Designing a nanobody against a peptidoglycan-associated outer membrane protein

The target is a protein from Pseudomonadota bacteria, of the outer membrane and peptidoglycan-associated (lipo)protein family, or possibly one domain of it. The site comprises its N-terminal strand, nearby helical and strand residues, and its C-terminal end.

Target sequence: MITVHFSADALFGFDQATLRPEAIRELDDFLNQIRNTQFERIRVVGHTDRLGSEAYNLDLSQRRAQAVSAYLVRGGVPATSVSSTGAGESSPVTAPGDCRGNRATPSLIACLQPDRRVEVEVEARRLAAP

Starting nanobody: EVQLVESGGGLVQAGGSLGLSCSASGLTISDYSMGWYRQAPGKQREFVARIFSGSMRAYADTVKGRFTISRDNAKNTVYLQMNSLKPEDTAVYYCSSQYNNGRLYWGQGTLVTVSS

Folding the sequences together gives this model.
């Protein structure tokens, strides 16, 4: 099991779930990496930072995960092998004390960037070994 | 001649943190996929993390959420920040470089020991 991590800021515009042109390059690179592997399942999970409401972030993360999974399916991944889920703000990678405050200042937004991500979990029979 | 030199290994207590560095010479890291692998005594070398040219990073499930790979292209150096370390993270850590799924180059390794 390998988790591939993409920055949500690299894939989407602010508060958007439409893939940016730069996202196409990154997702095509991912598709090229898995083209030579045998995989059974791909699970796409969207994540947000804690700014904004829980309900809003859950919906945004779900829509972002769906956009990525749809792109992978169009790129040749069998639809039956792909699932998508939004986790909203529930699984941060930043620690509770790392990014203080609740105001969306430029510094806080930058500090929380690692939480704004899409994770792609690949369950493969054979991934490229070292 | 390509050389990858790891540093930053040592002894650390469980729950602690350690940062590893990999200095490259003879290649420009921005042109390569750079990675970290590890090998515990008596075990096969296993994938830890890899960094690509864009925002894409790959992590083994055993380190997801605890380890972060990064790079500084100006210093030609790749990093592995290891947090919430566990005794099972004890291993020799190797830096690797790869161009377009070609030959892997390896460093000499740096030992990380995590005590309980």
């Amino acid at each position: 099991m390998i988790t591939v991590h993409f920055s949500a800021d690299a894939l989407f515009g602010f508060d958007q779930a439409t893939l940016r042109p730069e996202a196409i390059r990154e997702l095509d690179d991912f598709l090229n990496q898995i083209r030579n592997t045998q995989f059974e399942r791909i699970r796409v999970v969207g994540h947000t930072d804690r700014l904004g409401s829980e309900a809003y972030n859950l919906d945004l993360s779900q829509r972002r995960a769906q956009a990525v999974s749809a792109y992978l399916v169009r790129g040749g991944v069998p639809a039956t092998s792909v699932s998508s889920t939004g986790a909203g703000e529930s699984s941060p990678v930043t620690a509770p004390g790392d990014c203080r405050g609740n105001r969306a200042t430029p510094s806080l937004i930058a500090c929380l960037q690692p939480d704004r991500r899409v994770e792609v979990e690949v369950e493969a029979r054979r991934l490229a070994a070292p | 001649e390509v050389q990858l030199v790891e540093s930053g290994g040592g002894l650390v207590q469980a729950g602690g943190s350690l940062g590893l560095s990999c200095s490259a010479s003879g290649l420009t890291i921005s042109d390569y996929s750079m990675g970290w692998y590890r090998q515990a005594p008596g075990k096969q070398r296993e994938f830890v993390a890899r960094i690509f040219s864009g925002s894409m990073r790959a992590y083994a499930d055993t380190v997801k959420g605890r380890f972060t790979i990064s790079r500084d292209n100006a210093k030609n150096t790749v990093y592995l920040q290891m947090n919430s370390l566990k005794p099972e993270d004890t291993a020799v850590y190797y830096c690797s470089s790869q161009y377009n799924n070609g030959r892997l180059y390896w460093g000499q390794g740096t030992l990380v020991t995590v005590s309980s």

All structures and outcomes here are computed predictions, unverified by experiment. Numbering runs sequentially along each chain, not by an antibody scheme, and residues are the binder's unless marked as the target's.

Initially, R57 and Y59 of CDR2 and framework D61 pair backbone to backbone with target H5, T3 and M1. Framework K64 forms salt bridges with target E119 and E121.

1. The first round makes S55→N in CDR2 and L104→Y in CDR3. S55 hydrogen-bonds to target E26 and the target S7 backbone, while L104 rests on target P130. Introduced together, the replacements severely compromise predicted affinity, and the starting design stays. The model cannot place the variant reliably, so contacts offer no explanation.

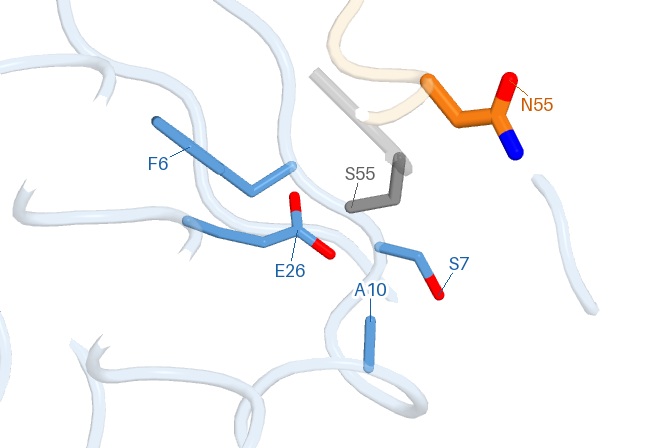
S55→N is overlaid on the earlier pose, with the old side chain gray, the new one orange, and target F6, S7, A10 and E26 blue. The close-ups each come from a single predicted structure, whose polar contacts are dashed; a bond that most other predictions lack is treated as absent in the text.

2. Y59→R and L104→R change residues that meet the target T3 backbone and target P130, respectively. Relative to the starting design, the pair seems to favor complex formation in the model, and both are carried forward. R59 keeps the backbone bond and also leans on target T3, while R104 hydrogen-bonds to the target P130 backbone. Either gain may contribute, as may a new bond from D61 to the target T3 backbone.

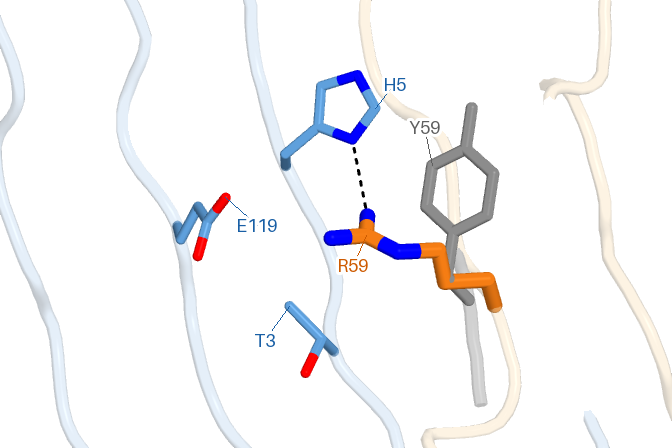
Y59→R is shown with target T3, H5 and E119.

3. R57→G and R59→S alter residues that pair with and lie against target H5 and T3. The prediction is a much worse binder, which is discarded. No dependable complex emerges. Backbone bonds need no particular side chain, but such small residues may leave the strand too flexible to pair well.

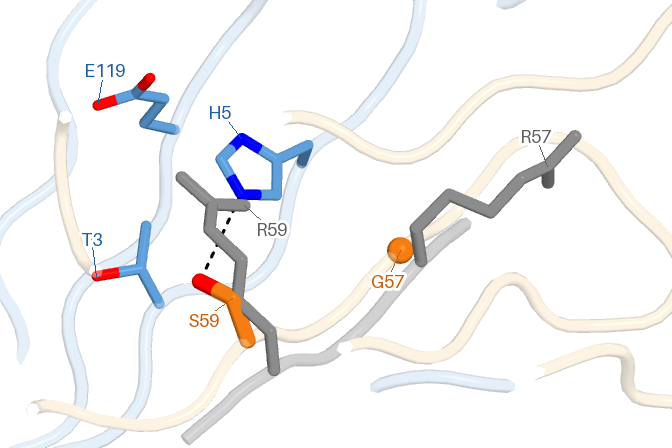
R57→G and R59→S appear beside target T3, H5 and E119.

4. F52→S replaces a CDR2 ring resting on target Q33, and R59→N changes the partner of target T3. Under these replacements, computed affinity drops sharply, and neither is kept. The binding geometry is uncertain, though both shorter side chains would presumably cover less of the target.

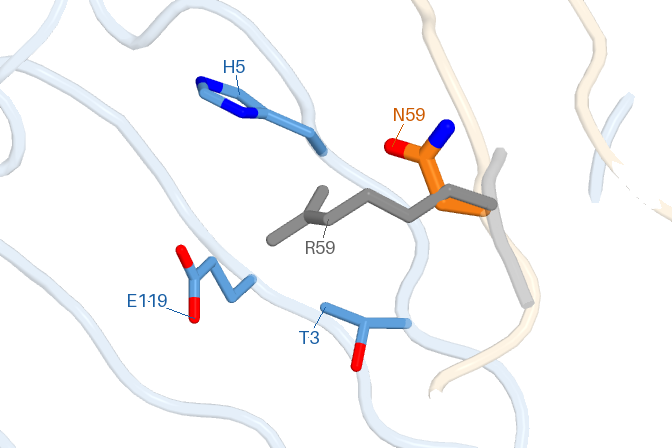
R59→N is shown near target T3, H5 and E119.

5. G54→S changes a CDR2 residue that grazes target E26, and S55→T changes its neighbor, bonded to target S7 and E26. According to the model, the pair likely diminishes binding, so it is dropped. S54 makes no lasting contact. T55 still bonds to both partners and reaches target A10, but M56 loses its contacts with target E26 and D29, suggesting that added bulk shifts the loop.

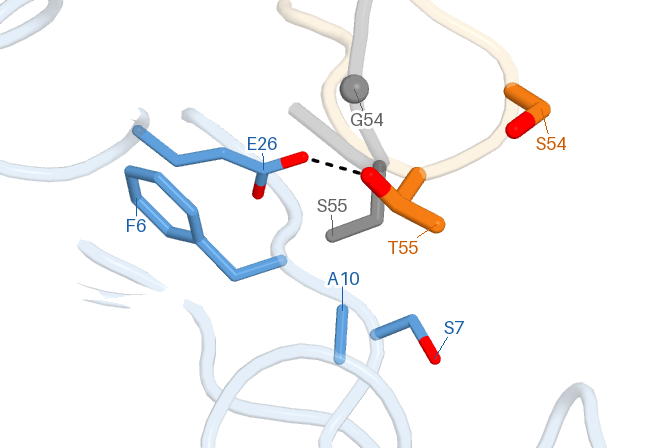
G54→S and S55→T appear with target F6, S7, A10 and E26.

6. F52→I changes the contact with target Q33, and M56→Q replaces a CDR2 side chain nestled among target V4, F6, D29 and F30. The resulting binder has greatly compromised predicted affinity and is set aside. Its placement is unresolved, but a polar amide plausibly suits this largely hydrophobic patch poorly.

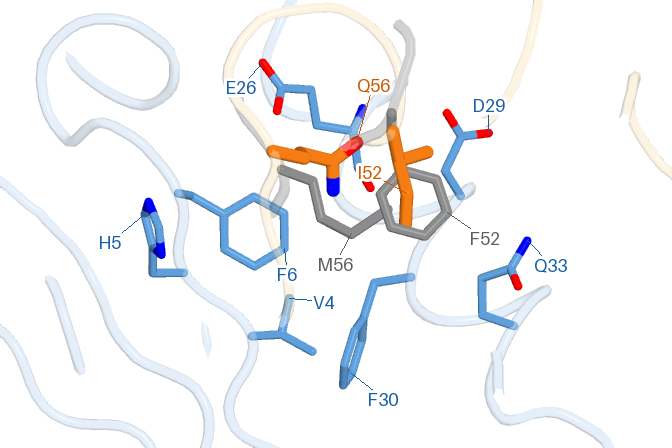
M56→Q and F52→I are overlaid on the earlier pose, near target V4, F6, D29, F30 and Q33.

7. S55→L replaces the serine bonded to target S7 and E26, while A58→L enlarges a CDR2 residue that only brushes target I2, T3 and V4. Against the best design so far, the pair is predicted to strongly disfavor complex formation and is rejected. No clear pose results. Leucine's side chain cannot hydrogen-bond, which may matter at position 55.

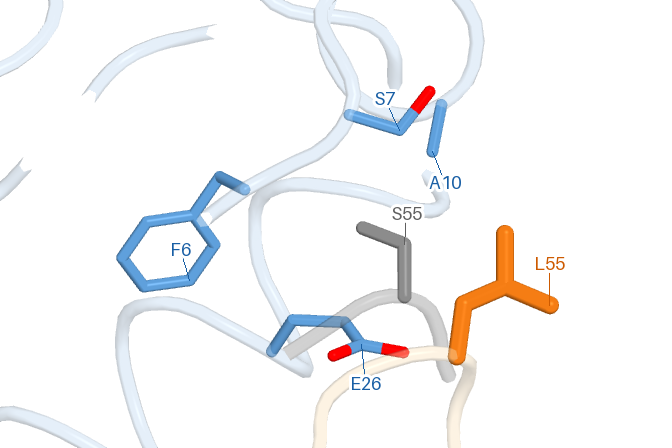
S55→L is shown with target F6, S7, A10 and E26.

8. This round combines R50→W with S55→N. R50, in CDR2, touches target P130 and bonds to its backbone, and S55 links target S7 and E26. The model points to a far worse binder, so neither replacement stays. There are no trustworthy contacts to inspect, and although S55→N recurs from round 1, it has not been tested alone.

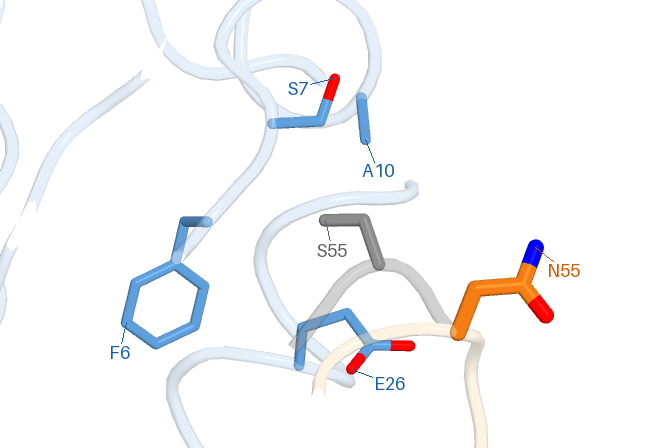
S55→N appears beside target F6, S7, A10 and E26.

9. R57→W and R59→L put hydrophobic residues in place of the arginines paired with target H5 and T3. Modelled affinity falls steeply, and both arginines remain. With no reliable structure, the cause stays open.

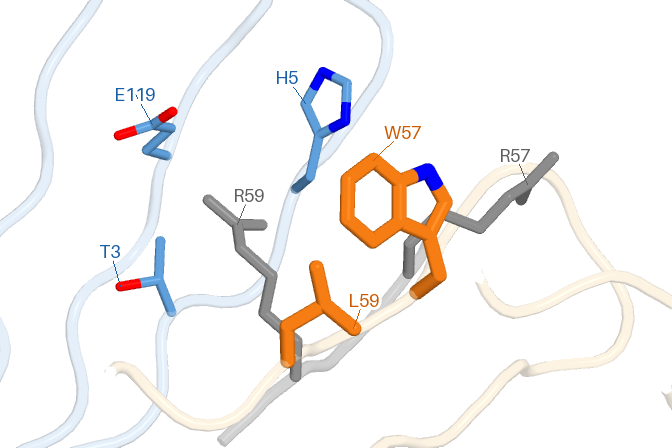
R57→W and R59→L are shown with target T3, H5 and E119.

10. A58→L and R59→N change neighbors along the target strand, one skimming target I2, T3 and V4, the other paired with target T3. The model suggests greatly diminished binding, and the pair is dropped. It finds no convincing arrangement, though asparagine's low preference for strands could contribute.

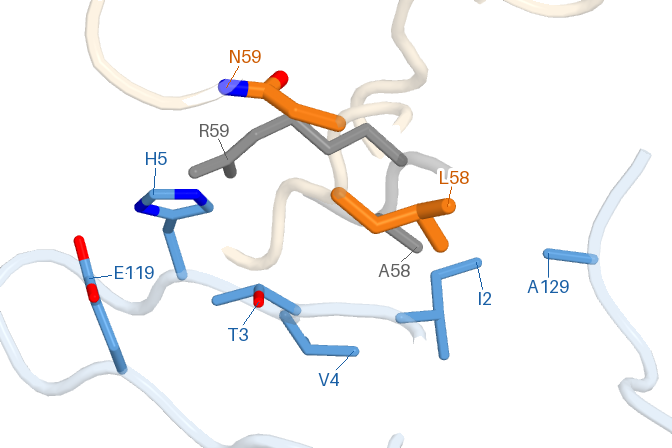
A58→L and R59→N appear near target I2, T3, V4 and H5.

11. F52→W enlarges the ring on target Q33, and A58→M lengthens the alanine just within reach of the target strand. Together they improve predicted affinity, and both are carried forward. W52 keeps the contact with target Q33, while M58 settles against target I2, V4, Q33 and P130. Flexible, unbranched methionine may fill space that branched leucine fits poorly, although tryptophan could share the credit.

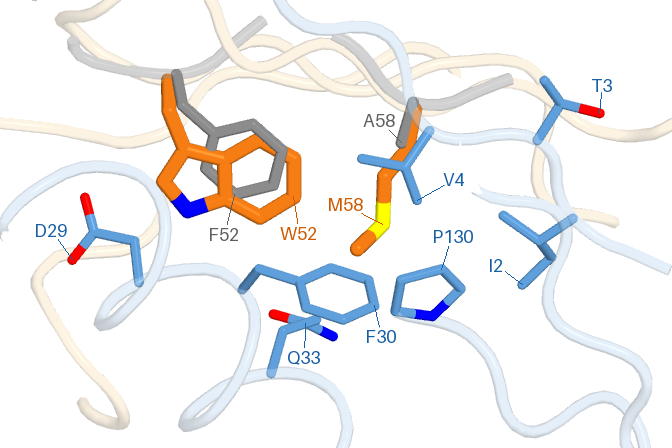
A58→M and F52→W are shown with target I2, V4, D29, Q33 and P130.

12. R50→F and M56→Y place rings where arginine touches target P130 and methionine sits among target V4, F6, D29 and F30. Relative to the best design so far, complex formation looks strongly disfavored in the model, and neither is kept. The pose is undetermined, but tyrosine may be too broad for methionine's niche.

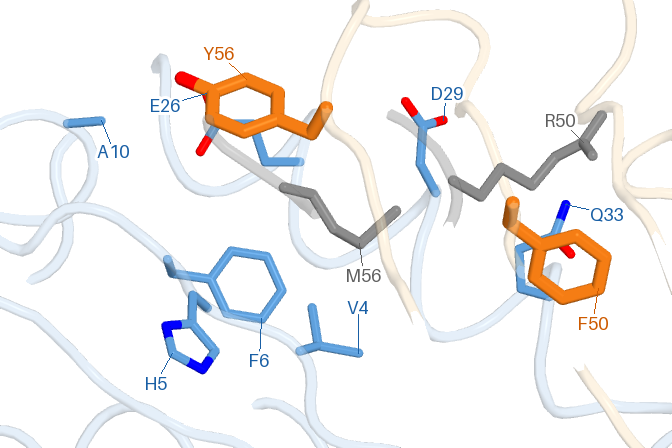
M56→Y and R50→F appear with target V4, F6, E26 and D29.

13. R59→F changes the backbone partner of target T3, and N100→G changes a CDR3 residue with no persistent target contact. The prediction is a better binder, and both are carried forward. F59 keeps the backbone bond and lies against target H5, while G100 still makes no regular contact. Ring packing is a plausible reason, though glycine could help indirectly.

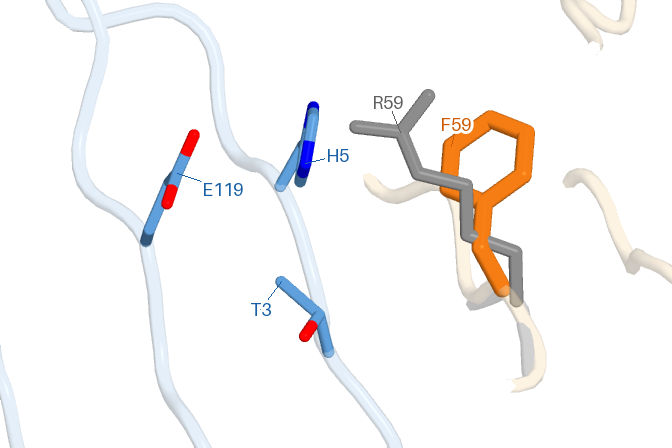
R59→F is shown beside target T3, H5 and E119.

14. S55→T adds a methyl to the residue bonded to target S7 and E26, and R104→Y replaces the arginine bonded to the target P130 backbone. Under this pair, expected affinity goes down, and neither stays. T55 retains the bonds and adds contact with target A10, whereas Y104 merely rests on target P130. The lost hydrogen bond, crowding at position 55, or both may be responsible.

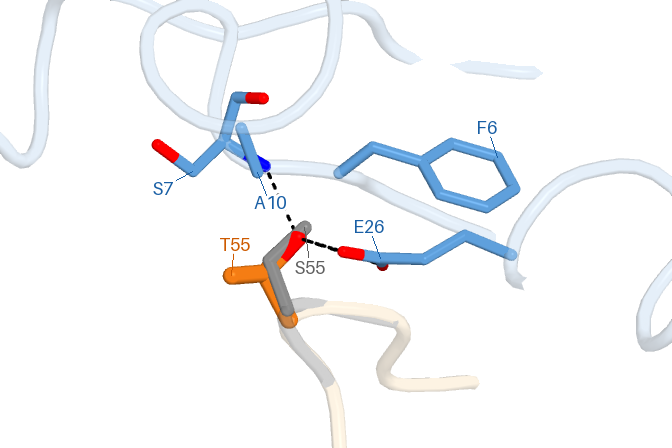
S55→T appears with target F6, S7, A10 and E26.

15. W52→F shrinks a ring now touching target D29 and Q33, and R57→L changes the backbone partner of target H5. From the model, the pair likely weakens binding and is not retained. L57 keeps the pairing and leans on target H5, but F52 misses target D29, and M58 loses target I2. The larger ring may therefore support packing around it.

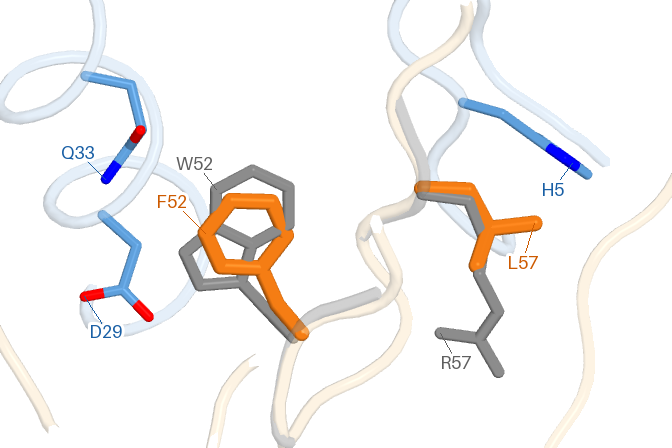
R57→L and W52→F are shown with target H5, D29 and Q33.

16. M56→F changes the side chain lodged between the target's strand and helix, and R104→H changes the hydrogen-bond donor to target P130. Introduced into the binder, they badly compromise computed affinity and are discarded. No firm placement emerges, but a rigid ring may again fit poorly at position 56.

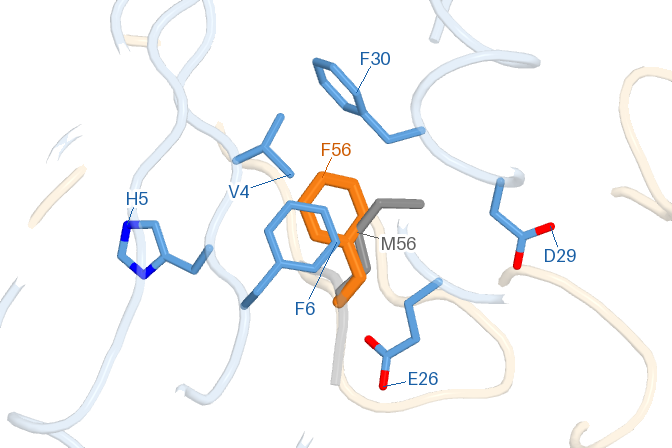
M56→F is overlaid on the earlier pose, among target V4, F6, D29 and F30.

17. S55→D and R104→L replace the serine bonded to target S7 and E26 and the arginine bonded to target P130. Compared with the best design so far, they are predicted to strongly disfavor complex formation and are dropped. The structure is uncertain, but target E26 may repel aspartate, and leucine cannot supply arginine's hydrogen bond.

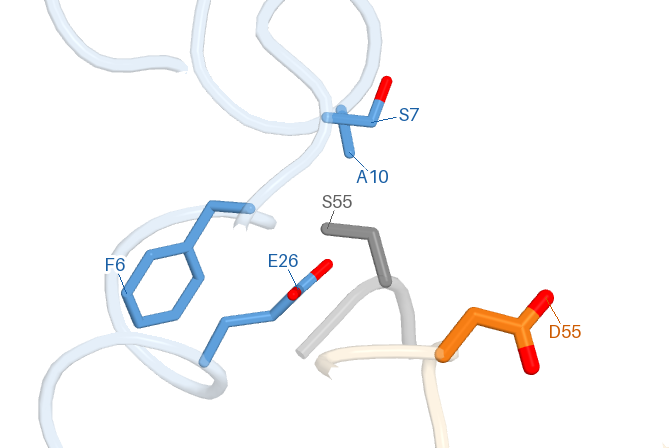
S55→D is overlaid on the earlier pose, near target F6, S7, A10 and E26.

The overall best design comes from round 13 and carries F52→W, A58→M, Y59→F, N100→G and L104→R. Its predicted binding is far better than the starting design's, with moderate confidence in the interface.

Final sequence: EVQLVESGGGLVQAGGSLGLSCSASGLTISDYSMGWYRQAPGKQREFVARIWSGSMRMFADTVKGRFTISRDNAKNTVYLQMNSLKPEDTAVYYCSSQYGNGRRYWGQGTLVTVSS

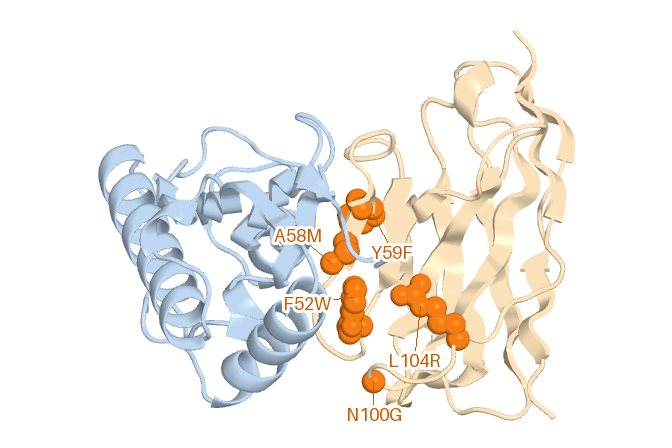
The final complex shows the target in pale blue and the binder in pale orange, with side chains that differ from the start as orange spheres.

The predictions favor a binder that pairs its backbone with the target's first strand through positions 57, 59 and 61, with positively charged K64 facing target E119 and E121. Around that pairing, they favor a small hydroxyl at S55, flexible hydrophobic side chains at M56 and M58, rings at W52 and F59, and arginine at 57 and 104, the latter bonding to the target's C-terminal residue. They disfavor designs with larger or acidic residues at 55, rings or an amide at 56, rings at 50, smaller residues at 52, leucine at 57 to 59, or short polar residues at 59. Because the replacements come in pairs, each single-position preference remains an inference.